The binder, an antibody Fv, covered a largely helical surface of a DUF4298 domain-containing protein from Moraxella, where aromatic side chains lay among acidic residues and adjoining loops. The structures and changes in binding described here were computed by a predictive model, not measured.

Target sequence: MQQKISHYQALYREWLALQADNDKLMANLHRQNAITDELSAFYFNHHGQSDWQRYYEALENGADVDLTTDGEYSVMSQDTLWDMFCDERAFYERLSKFAQNRLHDLNNK

Starting Fv: VH: QVQLVQSGAEVKKPGASVKVSCKASGYTLTSSGMNWVRQAPGQGLEWIGVIYGNRDITWLDQKFKDRVTITVDKSTSTAYMELSSLRSEDTAVYYCARSWNSPFGLEYWGQGTLVTVSS VL: EIVLTQSPATLSLSPGERATLSCRASESLDKSERIIFNWFQQKPGQPPKLLIHATSNLASGVPSRFSGSGSGTDFTLTISSLEPEDFAVYFCQQLSISSATFGGGTKVEIK

Structure prediction before any mutation:
């Protein structure tokens, strides 16, 4: 009896500790969403050229702008932001599938 | 200059499969999606799907999910679209098309591949 | 799923006349700024050619007689004065990173 209770108590303690990490994850996703929304408004325009398109054309025409980074790809490269939006979509599709699978398991146990 | 060259016309029987190739030349961007679009004779355009080969990401229209496989061979700069369980209504010209490095539409198109499905 | 309905199916006109082509989306495209609306031209035996992207931007090399407008569910392509080379089929499109939909097309033919 004691050993089993102690085992389940340790599992619950670990579950609670992981919940705190999950709360940090949710906060990070909210911050990423805010960042992505701001980059989306820079990159896309329903009704014309975006700021990104105008700046890209200016750079092709020799505009003198410092594009130095800390090792990441430049946001003014052809693919950088498009790739980020692809990765965002794919991530949320994986997350949605993960959540749906777990809920399915819970509903059928 | 980007150019997309597709494989030649094909005649198939119902129930068979067809694999259409699309070879890119002058293609320096691998993240740009390679789209597949078909057009039945005298009909409109129908989007099939897109592959982002450098990210290993594919999206297909729901209509085609069970019958279409889209792949890329990066070493040859060639995309492939395979359609299985062919029916007569699959008779169409199949196009590969690539967006300009952003959401600005499908700027580059292959010449089209006629696939005829007949008994 | 977004459905695009083009009207009319056929537009019979003479050179020099104004053409107005309509495309209606089954739901508002303004729901996401990442959904882009485009127009294509297609001549017999040729692949489609991009005319207009992002509702109103002319693609490279497209004459200024072409213009696009619209928002929400209602979009319009206008050809101010038809030239002989403009008699073709026109398709609207909605485009996102993970999907695209075309309208059924409007054939602009010589009267």
């Amino acid at each position: 009896m004691q050993q089993k209770i102690s085992h389940y108590q340790a599992l619950y303690r670990e579950w609670l500790a992981l919940q705190a990490d999950n709360d940090k994850l949710m906060a990070n996703l909210h911050r990423q969403n805010a960042i992505t929304d701001e980059l989306s408004a820079f990159y896309f325009n329903h009704h014309g050229q975006s700021d990104w398109q105008r700046y890209y054309e200016a750079l092709e025409n020799g505009a003198d702008v410092d594009l130095t980074t800390d090792g990441e790809y430049s946001v003014m490269s052809q693919d950088t932001l498009w790739d980020m939006f692809c990765d965002e979509r794919a991530f949320y599709e994986r997350l949605s599938k993960f959540a749906q699978n777990r809920l399915h398991d819970l509903n059928n146990k | 200059q980007v150019q997309l060259v597709q494989s030649g016309a094909e005649v198939k029987k119902p129930g068979a499969s067809v694999k259409v190739s699309c070879k890119a030349s002058g293609y320096t961007l691998t993240s740009s999606g390679m789209n597949w679009v078909r057009q039945a004779p005298g009909q409109g355009l129908e989007w099939i799907g897109v592959i982002y080969g450098n990210r290993d990401i594919t999206w297909l229209d729901q209509k085609f999910k069970d019958r279409v496989t889209i792949t890329v061979d990066k070493s040859t700069s060639t995309a492939y679209m395979e359609l299985s369980s062919l029916r007569s209504e699959d008779t169409a010209v199949y196009y590969c098309a690539r967006s300009w490095n952003s959401p600005f539409g499908l700027e580059y198109w292959g010449q089209g591949t006629l696939v005829t499905v007949s008994s | 799923e977004i459905v695009l309905t083009q009207s009319p199916a056929t537009l019979s006109l003479s050179p020099g006349e104004r053409a107005t082509l309509s495309c209606r989306a089954s739901e508002s495209l303004d729901k996401s700024e990442r959904i882009i609306f485009n127009w294509f031209q297609q001549k017999p035996g040729q692949p489609p050619k991009l005319l207009i992207h992002a509702t109103s931007n002319l693609a490279s090399g497209v004459p200024s007689r072409f213009s696009g407008s619209g928002s929400g569910t209602d979009f319009t392509l206008t050809i101010s004065s038809l030239e002989p080379e403009d008699f073709a089929v026109y398709f609207c499109q909605q485009l996102s990173i993970s999907s695209a939909t075309f309208g059924g097309g409007t054939k602009v033919e010589i009267k």

Numbering runs sequentially along each chain and follows no antibody scheme. Binder residues are marked VH or VL, and unmarked residues belong to the target.

At the start, VL Ile97 rested against Trp82, Phe85, Cys86 and Arg89, on a helix also contacted by VH Tyr52, VH Ile57 and VH Trp59. VH Arg55 formed salt bridges with Asp83 and Asp87, and VL Arg34 with Glu88, while the CDR-L1 backbone hydrogen-bonded to His46. Each mutant was built on and compared with the working design, the best so far.

The first mutant combined VH W59Y with VL I35S and VL I97E. Predicted affinity decreased sharply, and no reliable complex could be modelled. VH Trp59 had lain against Arg89 and hydrogen-bonded to Glu93, while VL Ile35 had bonded to His46 through its backbone. Placing a carboxylate at VL 97, against a mostly nonpolar patch, was plausibly costly, although its effect was not isolated.

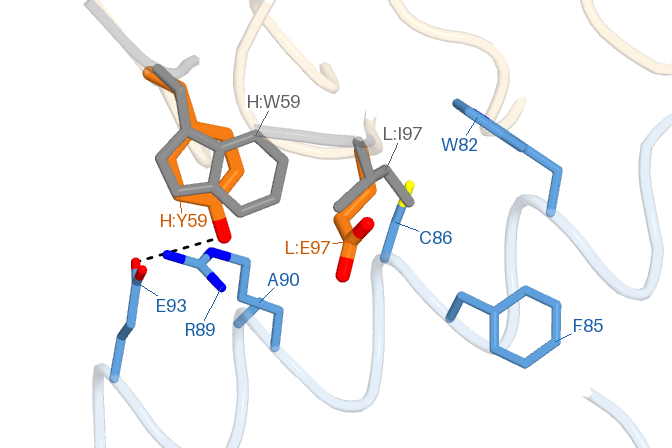
VL I97E and VH W59Y (old side chains gray, new orange) beside the target's Trp82, Phe85, Arg89 and Glu93 (blue). In every panel, a dashed line is a polar contact in that particular model; the discussion ignores those that don't recur across predictions.

VH L29F, W100E and F104H together left predicted affinity about the same. VH Glu100 traded tryptophan's packing against Tyr56 for a backbone hydrogen bond to Gln78, and VH His104 stayed against Gln53 while adding a hydrogen bond. Neither residue at VH 29 made steady contact. The large ring at VH 100 appeared replaceable, but the starting design was retained.

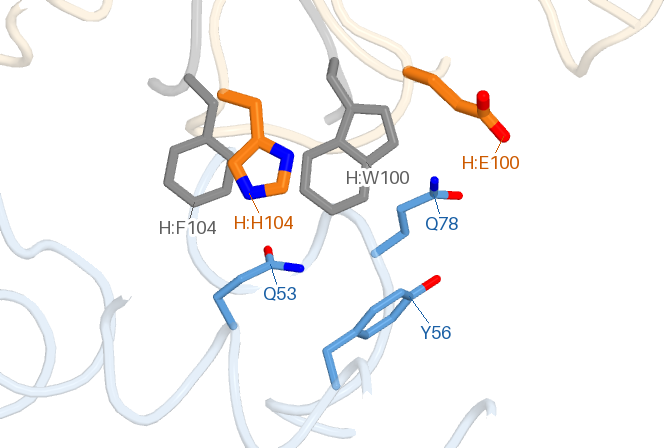
VH F104H and W100E with Gln53, Tyr56 and Gln78.

With VH L29Y and S102F, predicted affinity was again essentially unchanged. VH Tyr29 reached Gln78 with a hydrogen bond and VH Phe102 settled against Trp82, while VL Glu33 lost its backbone bond to His46. Gains and losses may have cancelled, and neither substitution was kept.

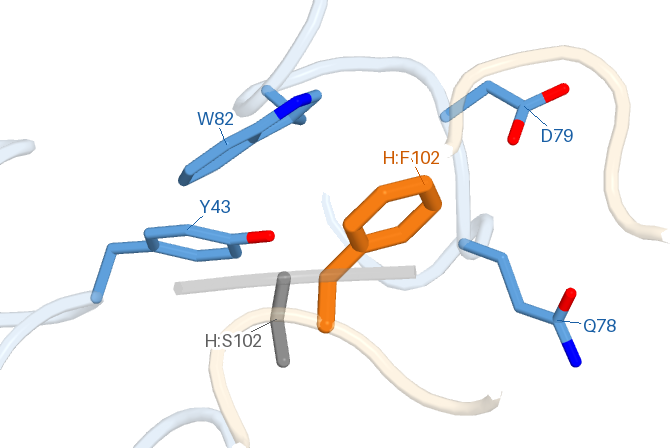
VH S102F among Tyr43, Gln78, Asp79 and Trp82.

The next mutant paired VH S32H with VL I97V, and predicted affinity increased. Where serine had made no steady contact, VH His32 packed against Asp79 and hydrogen-bonded to it, taking over from VH Ser31. VL Val97 kept isoleucine's partners with one carbon fewer, and VH Tyr52 exchanged packing against Trp82 for a hydrogen bond. Histidine's reach, valine's compactness or both may have helped. This mutant became the working design.

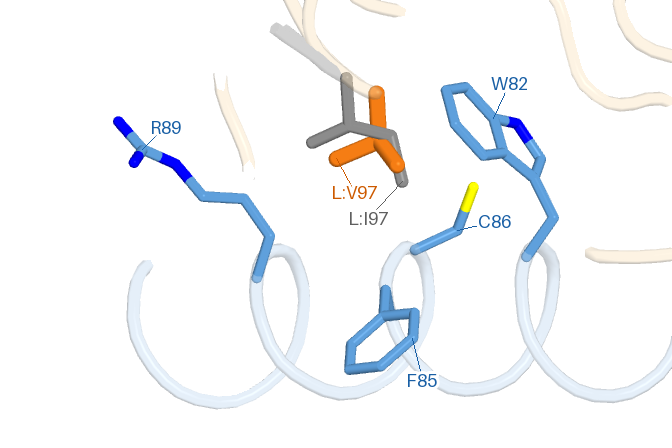
VL I97V against Trp82, Phe85, Cys86 and Arg89.

Introducing VH Y52F, VH W59Y and VL N57Y caused a large decrease in predicted affinity and left the binding mode uncertain. Phenylalanine at VH 52 lacked the hydroxyl that had presumably bonded to Trp82, and tyrosine at VH 59 may not have matched the indole's coverage of Cys86, Arg89, Ala90 and Glu93. VL Asn57 had only grazed the target. VH W59Y had now figured in two severe losses, though never alone.

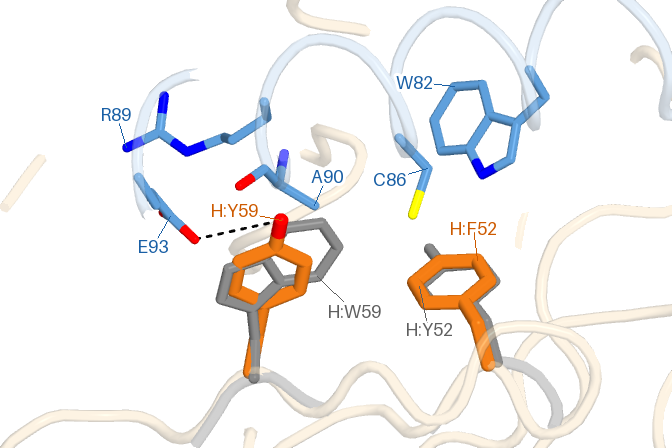
VH W59Y and Y52F near Trp82, Cys86, Arg89 and Glu93.

When VH F104S was combined with VL H53S and VL V97Y, predicted affinity decreased. Both serines fell short of Gln53, which VH Phe104 had packed against and the framework residue VL His53 had brushed. VL Tyr97 kept valine's partners, but VL Ile36 came away from Phe44. Lost packing, added bulk at VL 97 or both could have been responsible.

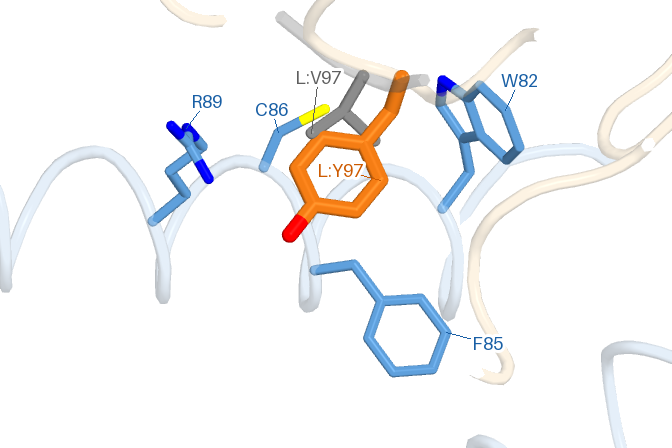
VL V97Y with Trp82, Phe85, Cys86 and Arg89.

A mutant carrying VL D30S, I36K and S56A showed a steep decrease in predicted affinity and could not be placed on the target with confidence. VL Asp30 had hydrogen-bonded to His46 and VL Ile36 had leaned on Phe44, whereas VL Ser56 had been marginal. A charge in place of a hydrophobic contact at VL 36 was one likely cause.

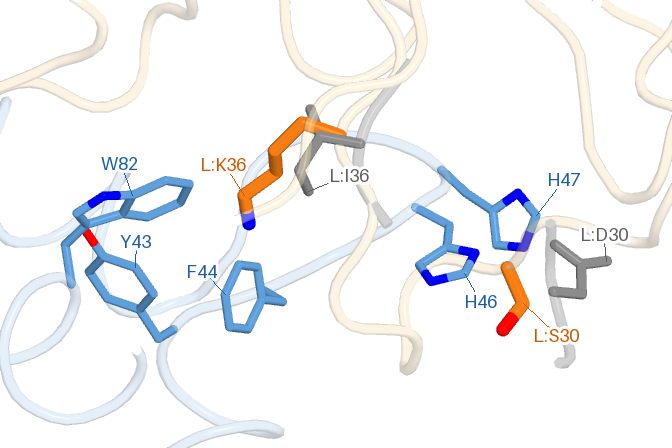
VL I36K and D30S, laid onto the earlier design's pose, near Phe44, His46 and Trp82.

The pair VH Y52S and VL I36L decreased predicted affinity. VH Ser52 lost the hydrogen bond to Trp82 and scarcely reached Cys86, and nearby VH Arg55 lost its salt bridge to Asp83. VL Leu36 lay against His46 instead of Phe44, a reminder that isomeric side chains need not fit the same site.

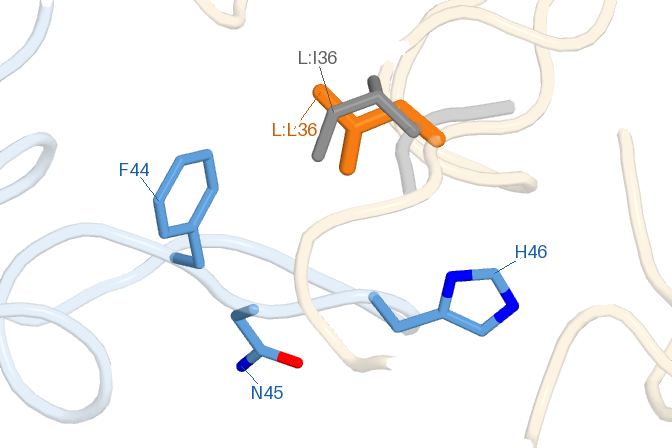
VL I36L beside Phe44, Asn45 and His46.

Next came VH N101G, VH F104Q and VL S32N, which increased predicted affinity. VH Gly101 gave up asparagine's contacts with Tyr56 and Gln78 and bonded through its backbone to Tyr43 and Asp79. VH Gln104 left Gln53 to pack against Tyr43 and hydrogen-bond to its backbone, while VH Ser102 gained Trp52 and Tyr56. VL Asn32 preserved the backbone bond to His46. Glycine's flexibility and glutamine's amide may together have seated CDR-H3 more closely. All three substitutions entered the working design.

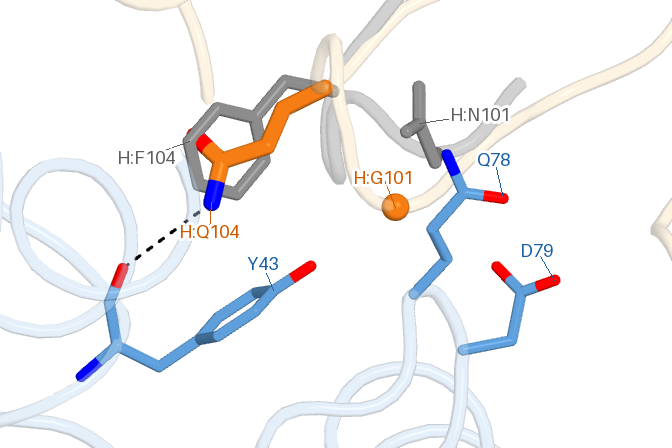
VH N101G and F104Q with Tyr43, Gln78 and Asp79, the old binder laid onto the new pose.

For VL R34K, T55S and L95T, the result was a decrease in predicted affinity. VL Arg34 had bridged Asp37 and Glu88 and hydrogen-bonded to Ser40. Lysine, lacking the broad guanidinium group, kept only Glu88 of these, though it still lay against Phe44 and Phe85. VL Thr95 lost leucine's contact with Trp82, and VL 55 remained peripheral. The losses at either VL 34 or VL 95 could explain the outcome.

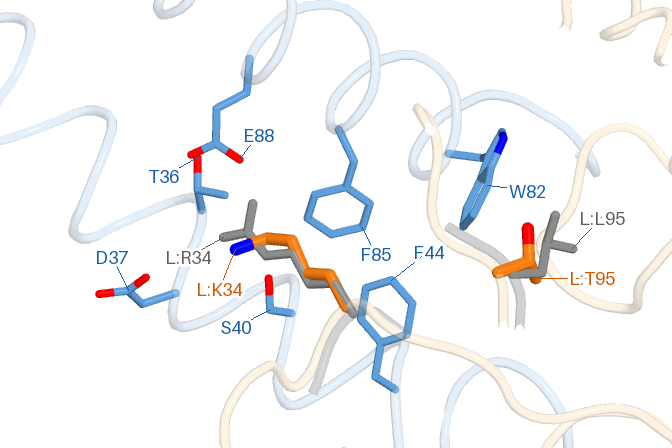
VL R34K and L95T with Asp37, Ser40, Trp82 and Glu88.

With VH H32K, VH Q104L and VL V97I, predicted affinity decreased greatly. VH Lys32 formed a salt bridge to Asp79, but VH Leu104 lost hold of Tyr43, and VH Gly101 lost its backbone bonds to Tyr43 and Asp79. VL Ile97 touched the same residues as valine. A new charge pair apparently could not make up for a disturbed CDR-H3.

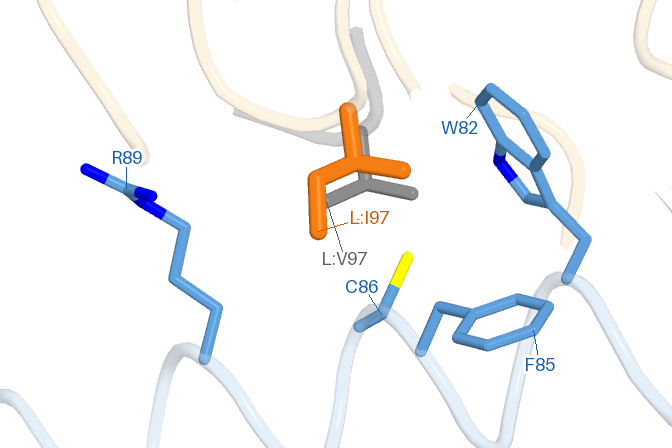
VL V97I facing Trp82, Phe85, Cys86 and Arg89.

The substitutions VL E33N, S96L and V97F brought a large decrease in predicted affinity. Local contacts explained little: VL 33 and VL 97 kept their partners, and VL 96 lost only a glancing touch on Trp82. Farther away, VH His32 and VH Gly101 lost their hydrogen bonds to Asp79, suggesting that a bulkier CDR-L3 may have shifted the Fv.

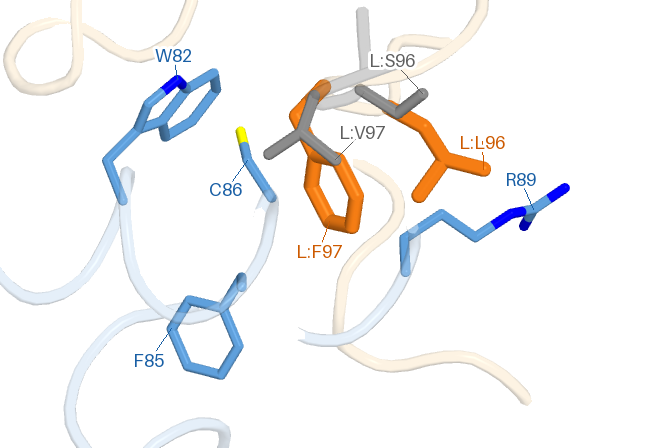
VL V97F and S96L near Trp82, Phe85, Cys86 and Arg89.

In the mutant with VH I57N, VH G101Y and VL S98P, predicted affinity decreased sharply, and no dependable pose emerged. VH Ile57 had covered Cys86 and Ala90, VH Gly101 had brought its backbone up to Tyr43 and Asp79, and VL Ser98 had hydrogen-bonded to Arg89. Added polarity, added bulk and the loss of a hydroxyl, respectively, could each have done harm.

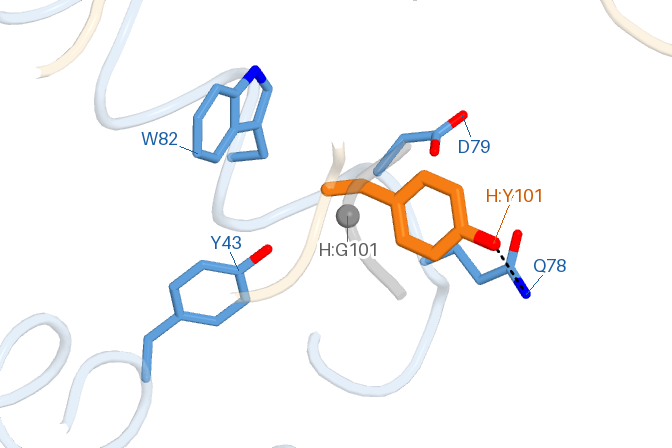
VH G101Y among Tyr43, Gln78, Asp79 and Trp82.

Combining VH S99T, VH W100D and VL E33P increased predicted affinity. VH Thr99, a methyl group larger than serine, reached Trp82, and VH Asp100 kept a hydrogen bond to Gln78 without tryptophan's packing. VL Pro33 gave up the bond to Ser40 but retained the backbone bond to His46, and its ring may have stiffened CDR-L1 in a useful shape. The individual effects were not separated, and all three were carried forward.

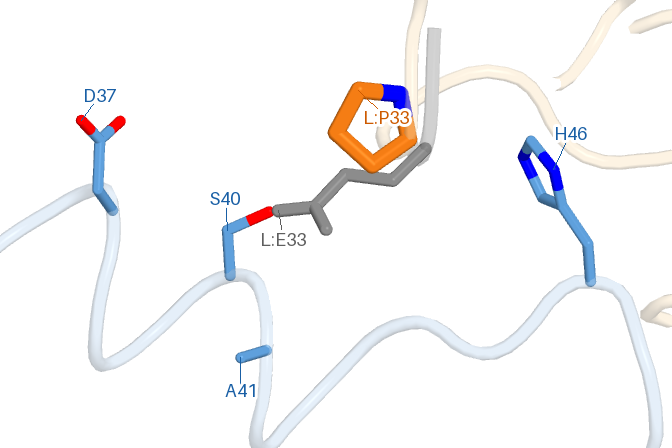
VL E33P with Asp37, Ser40, Ala41 and His46.

VH S102G, VL I36R and VL V97Y gave a steep decrease in predicted affinity, with no well-defined complex. VH Ser102 had contacted Trp52, Gln53, Tyr56 and Gln78, and glycine offered no side chain in its place. Arginine at VL 36 put a charge where isoleucine had met Phe44 and Trp82, much as lysine had earlier, and tyrosine may have crowded the patch facing VL 97.

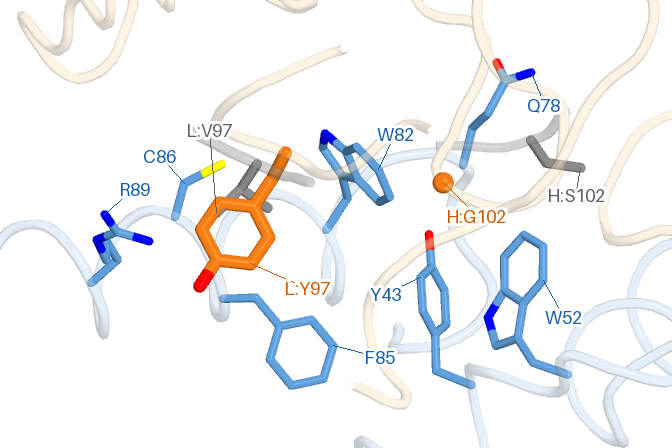
VL V97Y and VH S102G with Trp52, Gln78, Trp82 and Phe85.

After VH H32N, VH Q104F and VL V97I were introduced, predicted affinity decreased markedly. VH 32 made only faint contact before and after, and VL 97 kept its partners. VH Phe104, however, left Tyr43 for Gln53, while VH Gly101 lost its bond to Asp79 and VH Ser102 its bond to Gln53. As with leucine, replacing VH Gln104 seemed to unsettle the loop, although both mutants also carried VL V97I.

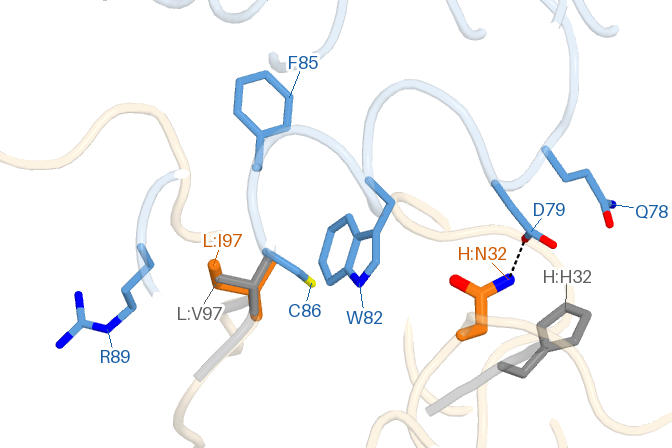
VL V97I and VH H32N near Gln78, Asp79, Trp82 and Phe85.

The combination of VH R55T and VL R34G greatly decreased predicted affinity. VH Thr55 lost the salt bridges to Asp83 and Asp87. VL Gly34 lost those to Asp37 and Glu88, along with nearly all packing against Phe44 and Phe85. At least one of these arginines probably served as an anchor on the acidic surface.

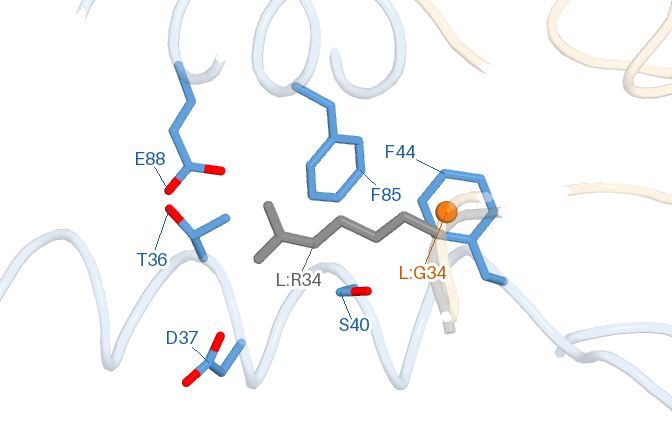
VL R34G beside Asp37, Phe44, Phe85 and Glu88.

The best design overall carried VH S32H, S99T, W100D, N101G and F104Q, together with VL S32N, E33P and I97V. Its predicted affinity was far above that of the starting Fv, and its interface was modelled with confidence.

Final sequence: VH: QVQLVQSGAEVKKPGASVKVSCKASGYTLTSHGMNWVRQAPGQGLEWIGVIYGNRDITWLDQKFKDRVTITVDKSTSTAYMELSSLRSEDTAVYYCARTDGSPQGLEYWGQGTLVTVSS VL: EIVLTQSPATLSLSPGERATLSCRASESLDKNPRIIFNWFQQKPGQPPKLLIHATSNLASGVPSRFSGSGSGTDFTLTISSLEPEDFAVYFCQQLSVSSATFGGGTKVEIK

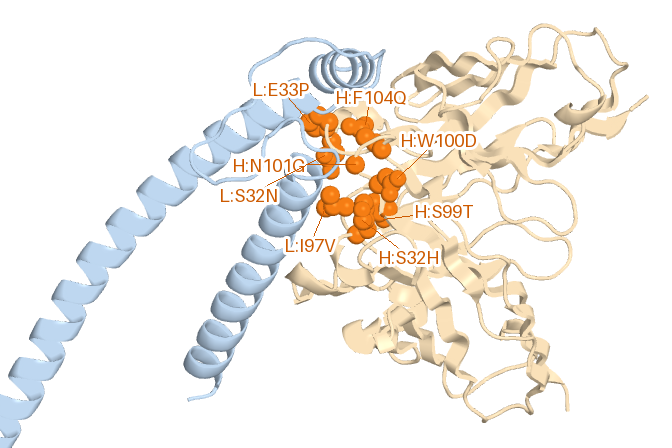
The whole final complex, with the target pale blue, the binder pale orange and side chains that differ from the start as orange spheres.

Because substitutions always came in groups, the preferences at single positions remained inferences. The predictions favored aliphatic side chains over Phe44, Trp82 and Phe85, supplied by VL Ile36, VL Leu95 and a compact VL Val97, with VH Thr99 also meeting Trp82. They favored VH Tyr52, VH Ile57 and VH Trp59 along the helix from Trp82 to Glu93, and arginines at VH 55 and VL 34 to span the target's carboxylates. CDR-H3 fared best with small or polar residues, namely VH Asp100, Gly101, Ser102 and Gln104, which hydrogen-bonded around the target's Tyr43, Gln78 and Asp79. VL 32 and VL 33 held His46 through their backbones and tolerated different side chains.

The changes to avoid, as predicted, were charges at VL 36 or VL 97, aromatic rings at VL 97 or VH 101, a hydrophobic replacement for VH Gln104, smaller side chains at VH 52 or VH 59, and removal of the two arginines.